# Fitting a nanobody to xyloglucan endotransglucosylase/hydrolase

How can a protein grip a surface that mixes aromatic rings, charged groups and exposed backbone? Rings offer nonpolar contact, but polar groups that lose their water need new partners. This is the problem posed by our site on xyloglucan endotransglucosylase/hydrolase, a cell-wall enzyme of seed plants. All structures and binding effects here are computational predictions, with no experimental measurements behind them.

Target sequence: MMKSFLFQMMFLVVAFAGNFNQNFDITWGDGRAKILENGQLLTLSLDKTSGSGFRSKNQYLFGKIDLKIKLVPGNSAGTVTTYYLSSIGSSHDEIDFEFLGNLSGDPYILHTNVFTQGKGNREQQFYLCFSVDGTPIRQFKNLEASGIPYPKNQPMWIYSSLWNADDWATRGGLVKTDWSKAPFIASYRNYNAQACVWSSTSSSSCSPNNSTENSWLSESLDNTGQSKIKWVQNNYMIYNYCTDTKRFPQGFPPECSLN

Starting nanobody: QVQLVESGGGSVQAGGSLRLSCAASGRTSSIYFTAWFRQAPGKERENVAVIYSFNGATYYAESVKGRFTISRDNAKNTVYLQMNSLKPEDTAVYYCAAPDLHRSPEHYERNEWYWGQGTQVTVSS

Structure prediction before any mutation:
């Protein structure tokens, strides 16, 4: 019945106008992150001294969250742009998008991961084309009926950052950031969240009853969406943990066989 | 917890060859790539070669391209650095290392690294 928050993240390119002032706090960067255009644009910048980042004002249990991200253009080598949801603590749930920059003309690499109850090691990695929008990339199915934990029961913050990881991010750290191109800037627009806002005293927007605004709760990939994921896997996927026999010599995680 | 142990260092004449080994143990399933670094006396540590776990892709520093080859033996959880046409300027302590890309939500912008203890390579003229 209830649809996965992770499933909705596979459709990140649905564009709606949002207000970043009302939904996010800039958490670090000493003025390198800015909210502009009356809350409709958020920019993160990175220079040799520091990156920058933000976090949502609210925690969410489940929902559909949409936004548009413009990654650092040109030579973005050594930069990492993150967008992730996470609960707190050693038993956290987490859903990661990590965009690894590259030399001009080379594709970004998207790292994705899913943590349930503090356990990750579920990487899928993709080359990104400059103009791939609205295409579902990854599905992590809710298989709780088969005993597989699913990241839906712990309230999550939304985090994002732009920072320098030139010690590993591009060609294992052999390609360093060209600081003469600073500042590096990532831009965020069209934030929209159709999500349950968590409260320690009550569940205010989490009820699926009698609301057409909660139609996303029943969303699933149709045959077209499933075909698009297979097409992405065939054309852009560079790593799938479910095929890494060296990593899992005693057998793959159980979700890998229950597609 | 990953442990990395280097071996194969030693002394060699210029133009010679050595093969270094980096044996990995522990939770090796978390290794995204393995790198060889070197540190000459009075110099900063530098990355010389990288091999990715997932597809075996390799990358090299310009100073060693064509002379060094990084490879792996999956059955032994071991990464090798074949060093040919060695020069005196290749004299250094060589380390293997791997990043741990596990992170907490509040420290996403940091990665831990696992390092070996190092093995000395000396290239005499």
């Amino acid at each position: 019945m209830m649809k996965s928050f992770l499933f909705q993240m596979m459709f990140l390119v649905v564009a709606f106008a949002g207000n970043f002032n009302q939904n996010f706090d800039i958490t670090w960067g000493d003025g390198r992150a800015k909210i502009l255009e009356n809350g409709q644009l958020l920019t993160l910048s990175l220079d040799k001294t520091s990156g920058s980042g933000f976090r949502s004002k609210n925690q969410y249990l489940f929902g559909k969250i949409d936004l548009k991200i413009k990654l650092v253009p040109g030579n973005s080598a050594g930069t990492v742009t993150t967008y992730y949801l996470s609960s707190i603590g050693s038993s956290h749930d987490e859903i990661d998008f990590e965009f690894l920059g590259n030399l001009s003309g080379d594709p970004y690499i998207l790292h994705t991961n899913v943590f349930t109850q503090g356990k990750g090691n579920r990487e899928q990695q993709f080359y990104l084309c400059f103009s791939v929008d609205g295409t579902p990339i990854r599905q992590f199915k809710n298989l709780e009926a088969s005993g597989i934990p699913y990241p839906k029961n712990q309230p999550m913050w939304i985090y994002s950052s732009l920072w320098n990881a030139d010690d590993w991010a591009t060609r294992g750290g052999l390609v360093k950031t060209d600081w003469s191109k600073a500042p590096f800037i990532a831009s965020y627009r069209n934030y929209n969240a159709q999500a349950c806002v968590w409260s320690s005293t009550s569940s205010s927007s989490c009820s699926p009853n009698n609301s057409t605004e909660n139609s996303w709760l029943s969303e699933s990939l149709d045959n077209t969406g499933q075909s698009k994921i297979k097409w992405v896997q065939n054309n852009y996927m560079i790593y799938n943990y479910c095929t890494d026999t060296k990593r899992f010599p005693q057998g793959f995680p159980p979700e890998c066989s229950l597609n | 917890q990953v442990q990395l142990v280097e071996s194969g260092g030693g002394s060699v004449q210029a133009g010679g060859s050595l093969r270094l080994s980096c044996a990995a143990s522990g939770r090796t399933s978390s290794i995204y790539f393995t790198a060889w670094f070197r540190q000459a006396p009075g110099k900063e540590r530098e990355n010389v070669a990288v091999i990715y776990s997932f597809n075996g892709a390799t990358y090299y520093a310009e100073s060693v391209k064509g002379r060094f080859t990084i490879s792996r033996d999956n059955a032994k959880n071991t990464v090798y650095l074949q060093m040919n046409s060695l020069k005196p300027e290749d004299t250094a302590v060589y380390y293997c290392a791997a990043p741990d890309l596990h992170r907490s939500p509040e420290h996403y912008e940091r990665n831990e690294w696992y390092w070996g203890q190092g093995t000395q390579v000396t290239v005499s003229s």

Numbering is sequential along each chain and follows no antibody scheme. Every swap is in the binder, and each design is compared with the template, the best design so far.

## Phe33Tyr/Tyr108Glu

Phe33, in CDR1, rests against target Trp168 and Gly172. Tyr108, in CDR3, contacts target Thr82 and Tyr84 and hydrogen-bonds to Glu98.

The design ranks far worse, with no reliable binding geometry. A carboxylate near target Glu98 could be repelled, and the added hydroxyl at 33 may lack a partner.

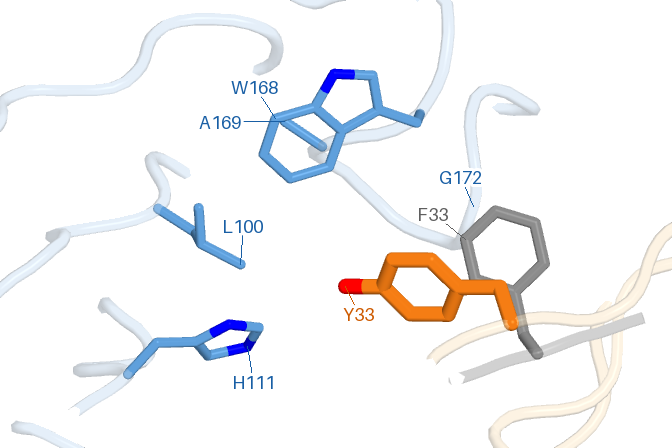
Phe33Tyr near target Trp168 and Gly172, with the old side chain gray, the new one orange and target residues blue. Each close-up shows one of several predicted models, with close polar atoms joined by dashes; the text goes by what most predictions agree on, which may be fewer bonds.

## Ser29Thr/Phe33Tyr/Tyr52Arg/Arg103Tyr

Alongside the same Phe33 swap, this design alters three polar contacts. CDR1 Ser29 makes a backbone hydrogen bond with target Arg247, CDR2 Tyr52 bonds to the backbone of target Gly172, and CDR3 Arg103 forms a salt bridge with target Glu98.

It comes out far behind in the prediction and cannot be placed confidently. Losing the salt bridge may hurt, as may putting a positive charge near target Arg171.

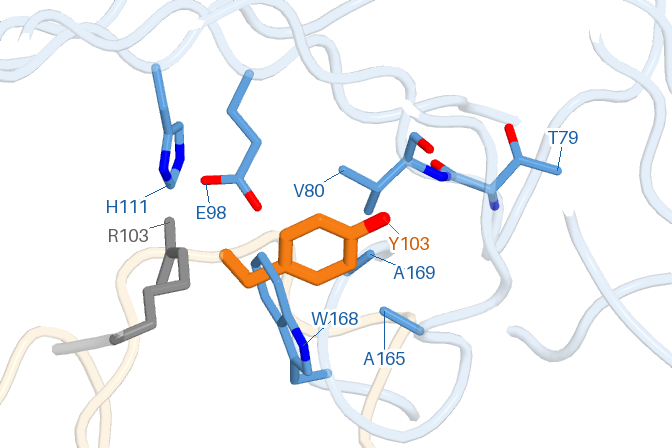
Arg103Tyr overlaid near target Glu98, His111 and Trp168.

## Ser29Gly/Tyr59Leu

Ser29, next to target Arg247, loses its side chain. CDR2 Tyr59, which lies against target Arg171, becomes aliphatic.

The pair is predicted to diminish binding sharply, and the pose is uncertain. Aromatic faces suit arginine's flat, charged tip, an interaction leucine cannot reproduce, though glycine's flexibility could also contribute.

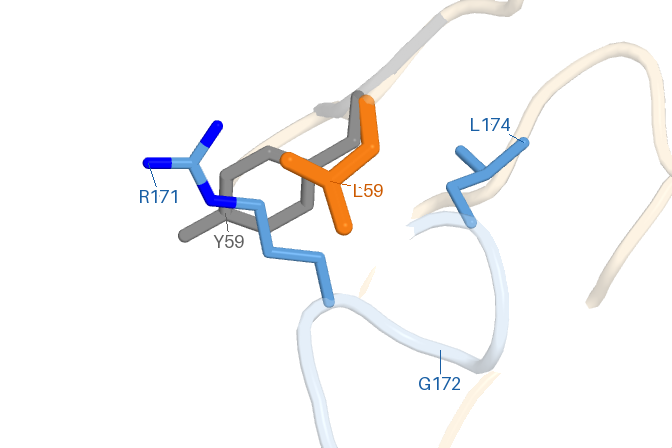
Tyr59Leu overlaid near target Arg171, Gly172 and Leu174.

## Tyr59Leu/Tyr108Asn

Here the rings contacting target Arg171 (Tyr59) and target Thr82, Tyr84 and Glu98 (Tyr108) are both replaced.

By the model, this design is much less likely to bind, and no dependable pose emerges. Sharing Tyr59Leu with the previous design casts suspicion on that swap without isolating it.

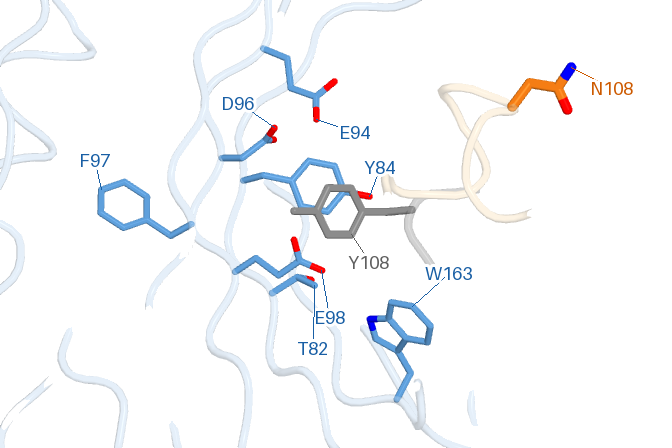
Tyr108Asn overlaid near target Thr82, Tyr84 and Glu98.

## Ser29Leu/Phe33Ile/Phe54Trp/Tyr108Ala

CDR2 Phe54 sits against target Ile238 and Tyr239. It grows, while the residues meeting target Arg247 (Ser29), Trp168 (Phe33) and Tyr84 (Tyr108) become aliphatic.

The combination is computed to be highly unfavorable. With no trustworthy complex to inspect, crowding at 54 and a poorer fit at 33 remain guesses.

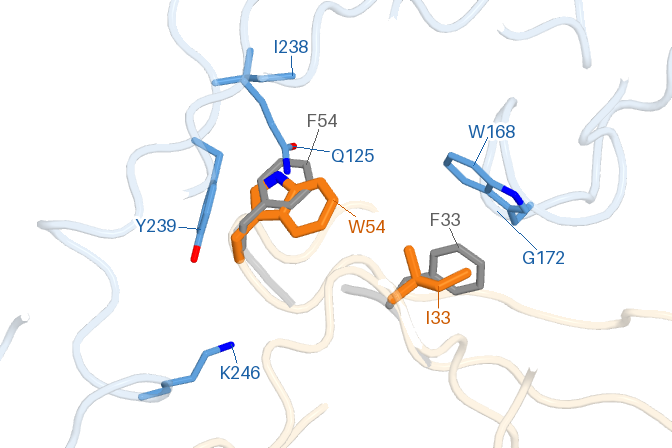
Phe54Trp and Phe33Ile overlaid near target Ile238, Tyr239, Trp168 and Gly172.

## Phe54Ser/Asp100Tyr

Phe54 trades the ring that meets target Ile238 and Tyr239 for a small polar group. CDR3 Asp100 has no steady target contact.

This design ranks far below the template, its placement unresolved. Serine probably leaves the nonpolar patch uncovered, and a bulky residue at 100 could disturb CDR3.

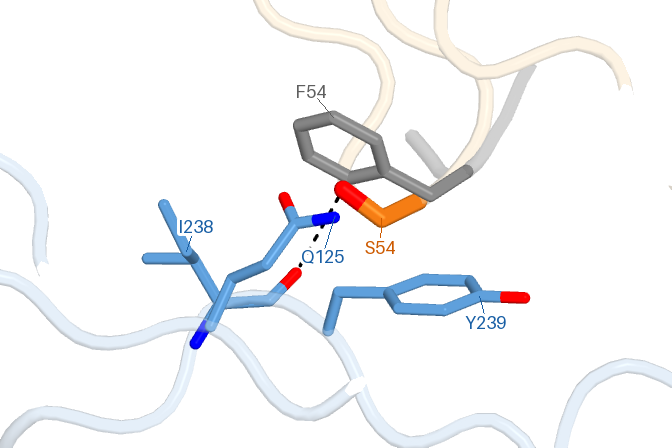
Phe54Ser near target Gln125, Ile238 and Tyr239.

## Phe33Leu/Pro105Phe

Phe33 contacts target Trp168 and Gly172. CDR3 Pro105 touches target Ser86 and His92, and its backbone hydrogen-bonds to Tyr84.

Predicted binding falls steeply, with no convincing pose. Phenylalanine may be too large at 105, but Phe33 is again among the residues replaced, so the cause is ambiguous.

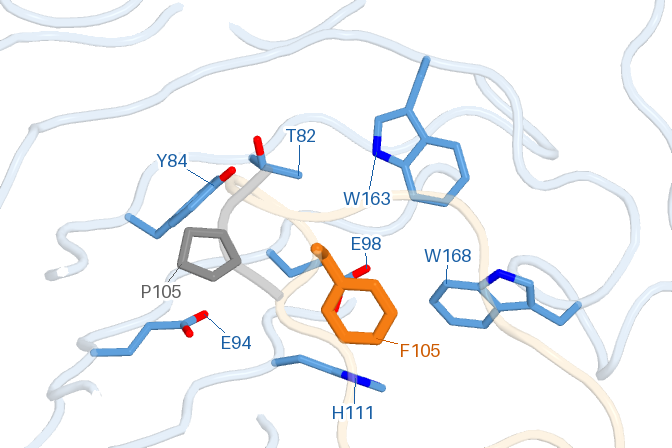
Pro105Phe overlaid near target Thr82, Tyr84 and Glu94.

## Tyr108Gly/Glu109Arg

Tyr108 contacts target Thr82, Tyr84 and Glu98. Its CDR3 neighbor Glu109 lies against target Trp28 and Trp163 and hydrogen-bonds to Ser161.

The design comes out ahead in the prediction and becomes the template, carrying both swaps forward.

Gly108 only grazes target Trp28 and Trp163, and Arg109 just reaches Trp163. Binder Asn74 gains a backbone hydrogen bond with target Lys246, while Ser29 loses its bond to target Arg247 and Tyr32 leaves target Trp168. These contacts hardly explain the gain. Glycine may let the loop resettle, or removing a negative charge may suit the acidic surface nearby. Losing Tyr108 is evidently tolerable in this pairing.

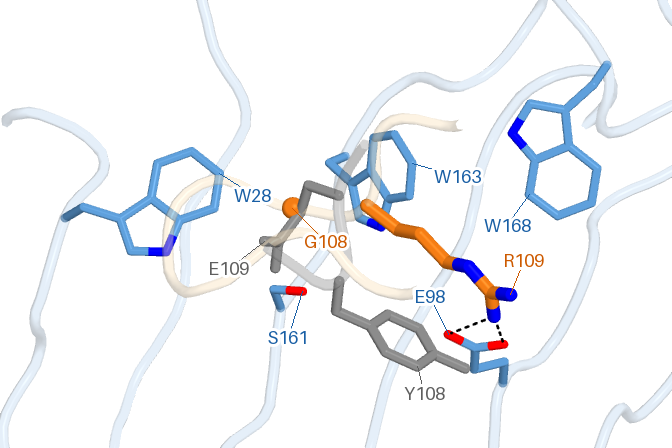
Tyr108Gly and Glu109Arg overlaid near target Trp28, Glu98, Ser161 and Trp163.

## Phe54Leu/Glu106Gly

In the new template, Phe54 contacts target Ile238, and CDR3 Glu106 has no lasting target partner.

The ranking is essentially unchanged, so the template stays. Leu54 meets target Tyr239 instead, Gly106 makes no steady contact, and the Asn74 bond to target Lys246 disappears. A medium-sized nonpolar side chain seems adequate at 54.

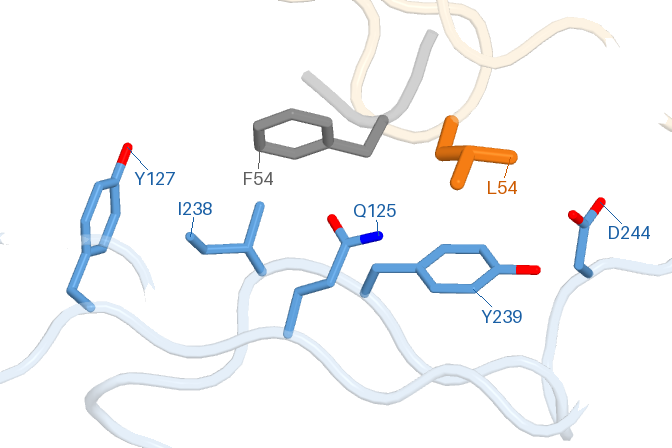
Phe54Leu near target Tyr127, Ile238 and Tyr239.

## Tyr52Phe/Glu106Gly/Gly108Tyr/Arg109Gly

Tyr52 hydrogen-bonds to the backbone of target Arg171 and Gly172. Glu106 has no steady partner, Gly108 skims target Trp28 and Trp163, and Arg109 brushes Trp163.

The prediction puts this design level with the template, which is retained.

Phe52 still contacts target Arg171 but cannot make the hydroxyl's bonds. Gly106 gains a backbone bond with target Tyr84, Tyr108 settles against target Trp28 and Ser161, and Gly109 grazes Trp163. Gains may offset losses. Neither Gly108 nor Arg109 appears indispensable.

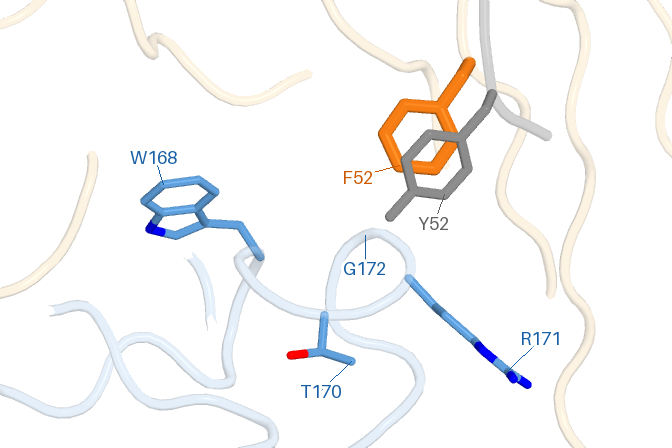
Tyr52Phe near target Trp168, Arg171 and Gly172.

## Ile31Thr/Glu106Gly/Gly108Tyr/Trp113Thr

CDR1 Ile31 and Glu106 have no steady target contacts, and Gly108 lightly touches target Trp28 and Trp163. CDR3 Trp113 hydrogen-bonds to target Asp167.

This set is computed to be strongly unfavorable and yields no reliable pose. The previous design tolerates the swaps at 106 and 108, so suspicion falls on the others, especially the loss of Trp113's large ring and hydrogen-bond donor.

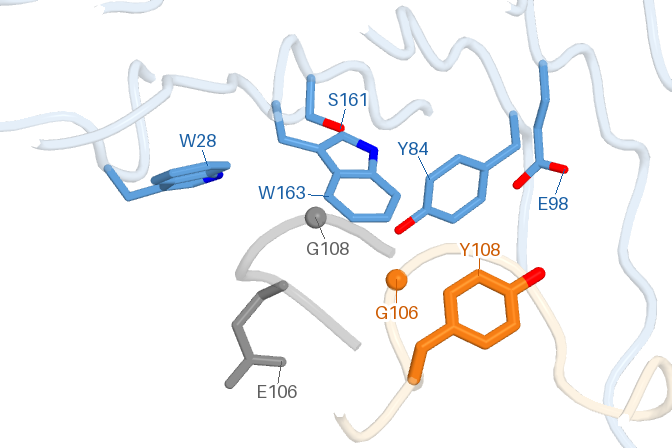
Gly108Tyr and Glu106Gly overlaid near target Trp28, Tyr84 and Trp163.

## Val50Ile/Tyr59Phe/His107Pro/Arg110Pro

In CDR2, Val50 fits against target Gly172 and Leu174, and Tyr59 against Arg171. In CDR3, His107 and Arg110 both brush target Trp163, and His107 also skims Trp28.

The design ranks much worse, with its position on the target in doubt. Two prolines could force CDR3 out of shape, although the subtler CDR2 swaps cannot be excluded.

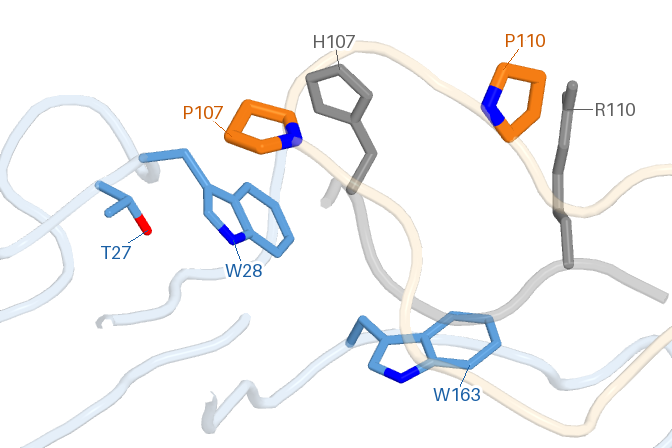
His107Pro and Arg110Pro near target Thr27, Trp28 and Trp163.

## Arg27Lys/Phe54Ile/Leu101Val/Arg109Ser

CDR1 Arg27 hydrogen-bonds to target Asn121, and Phe54 meets target Ile238. CDR3 Leu101 leans on target Trp168, while Arg109 grazes target Trp163.

By the model, the result is less likely to bind. Ile54 contacts both target Ile238 and Tyr239, but Lys27, Val101 and Ser109 have no steady partners. Shorter reach at 27 and 101 is a plausible cause, since glycine is tolerated at 109.

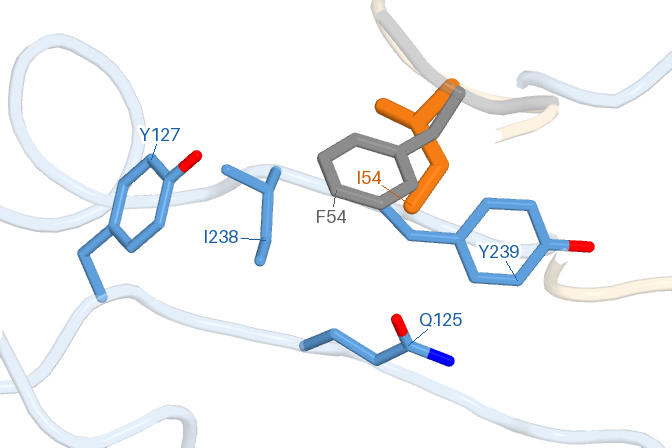
Phe54Ile near target Tyr127, Ile238 and Tyr239.

## Tyr32Thr/Arg103Ile

CDR1 Tyr32 hydrogen-bonds to target His111 and lies against Gln125. Arg103 now only skirts target Glu94, Asp96 and Glu98.

The design comes out behind in the prediction. Thr32 loses target His111 and scarcely reaches Gln125. Ile103 contacts target Asp96, Glu98, His111, Thr112 and Asn113, but covering carboxylates with hydrocarbon may cost them water without offering a partner. Either swap could be responsible.

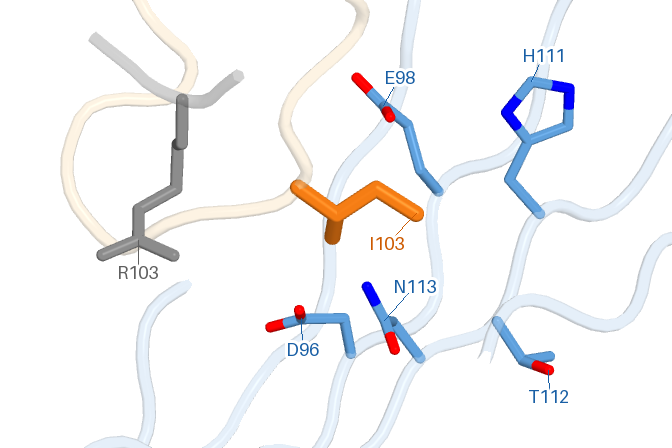
Arg103Ile overlaid near target Asp96, Glu98 and His111.

## Ser29Phe/Pro105Ile/Arg110Lys/Asn111Gly

Ser29 rests on target Arg247, and Pro105 makes a backbone bond with target Tyr84. In CDR3, Arg110 brushes target Trp163 and Asn111 contacts target Trp168.

Together, the swaps are predicted to boost binding, and all are carried forward.

Ile105 nestles against target Thr82, Tyr84 and Asp96 and makes a backbone bond with Glu94, which the NH group absent from proline may permit. Lys110 lies along target Trp163. Phe29 only grazes target Asn121 and Arg247, and Gly111 target Asp167. Elsewhere, binder Ser30 gains contact with target Arg247, and His102 bonds to target Glu123. A better-seated CDR3 is a plausible explanation, though no swap is isolated.

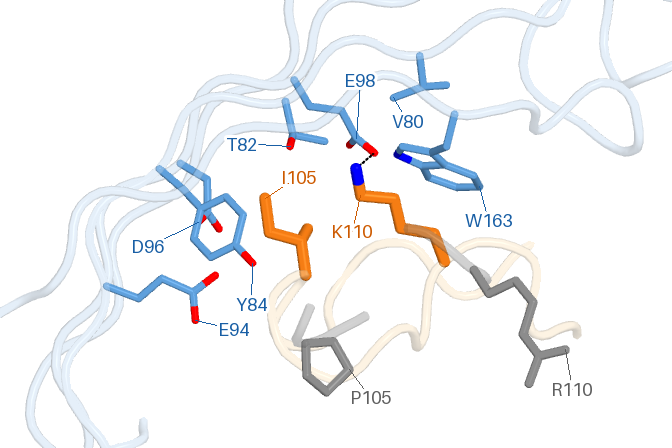
Pro105Ile and Arg110Lys overlaid near target Thr82, Tyr84, Glu94 and Trp163.

## What the target wants

The best design combines Ser29Phe/Pro105Ile/Tyr108Gly/Glu109Arg/Arg110Lys/Asn111Gly. It ranks far better than the start, and its predicted interface is confident.

Final nanobody: QVQLVESGGGSVQAGGSLRLSCAASGRTFSIYFTAWFRQAPGKERENVAVIYSFNGATYYAESVKGRFTISRDNAKNTVYLQMNSLKPEDTAVYYCAAPDLHRSIEHGRKGEWYWGQGTQVTVSS

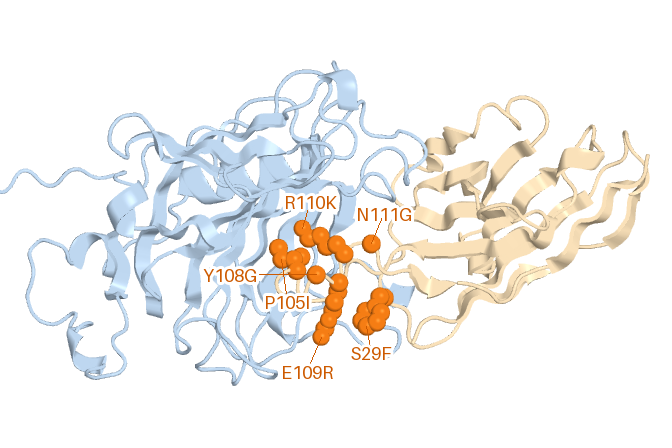
The final complex, with the target pale blue, the binder pale orange and side chains that differ from the start as orange spheres.

The predictions favor nonpolar cover for target Trp168, supplied by binder Phe33, Leu101 and Trp113. Along target Arg171 to Leu174, they favor keeping binder Val50, the rings of Tyr52 and Tyr59, and the hydrogen-bonding framework residue Asn47. Binder Tyr32 supplies a polar ring for target His111, and position 54 suits phenylalanine or leucine near target Ile238 and Tyr239.

In CDR3, the favored arrangement has a branched residue with a free backbone NH at 105, polar His102 and Ser104 facing target Glu123 and Glu94, and a long side chain at 110 against target Trp163. Positions 108 and 109 accept more than one solution.

The predictions argue against replacing Phe33 or Tyr59, shortening Tyr32, Leu101 or Trp113, adding prolines to CDR3, and removing the charge of Arg103 near the target's acids. Because every design combines swaps, each of these preferences remains an inference.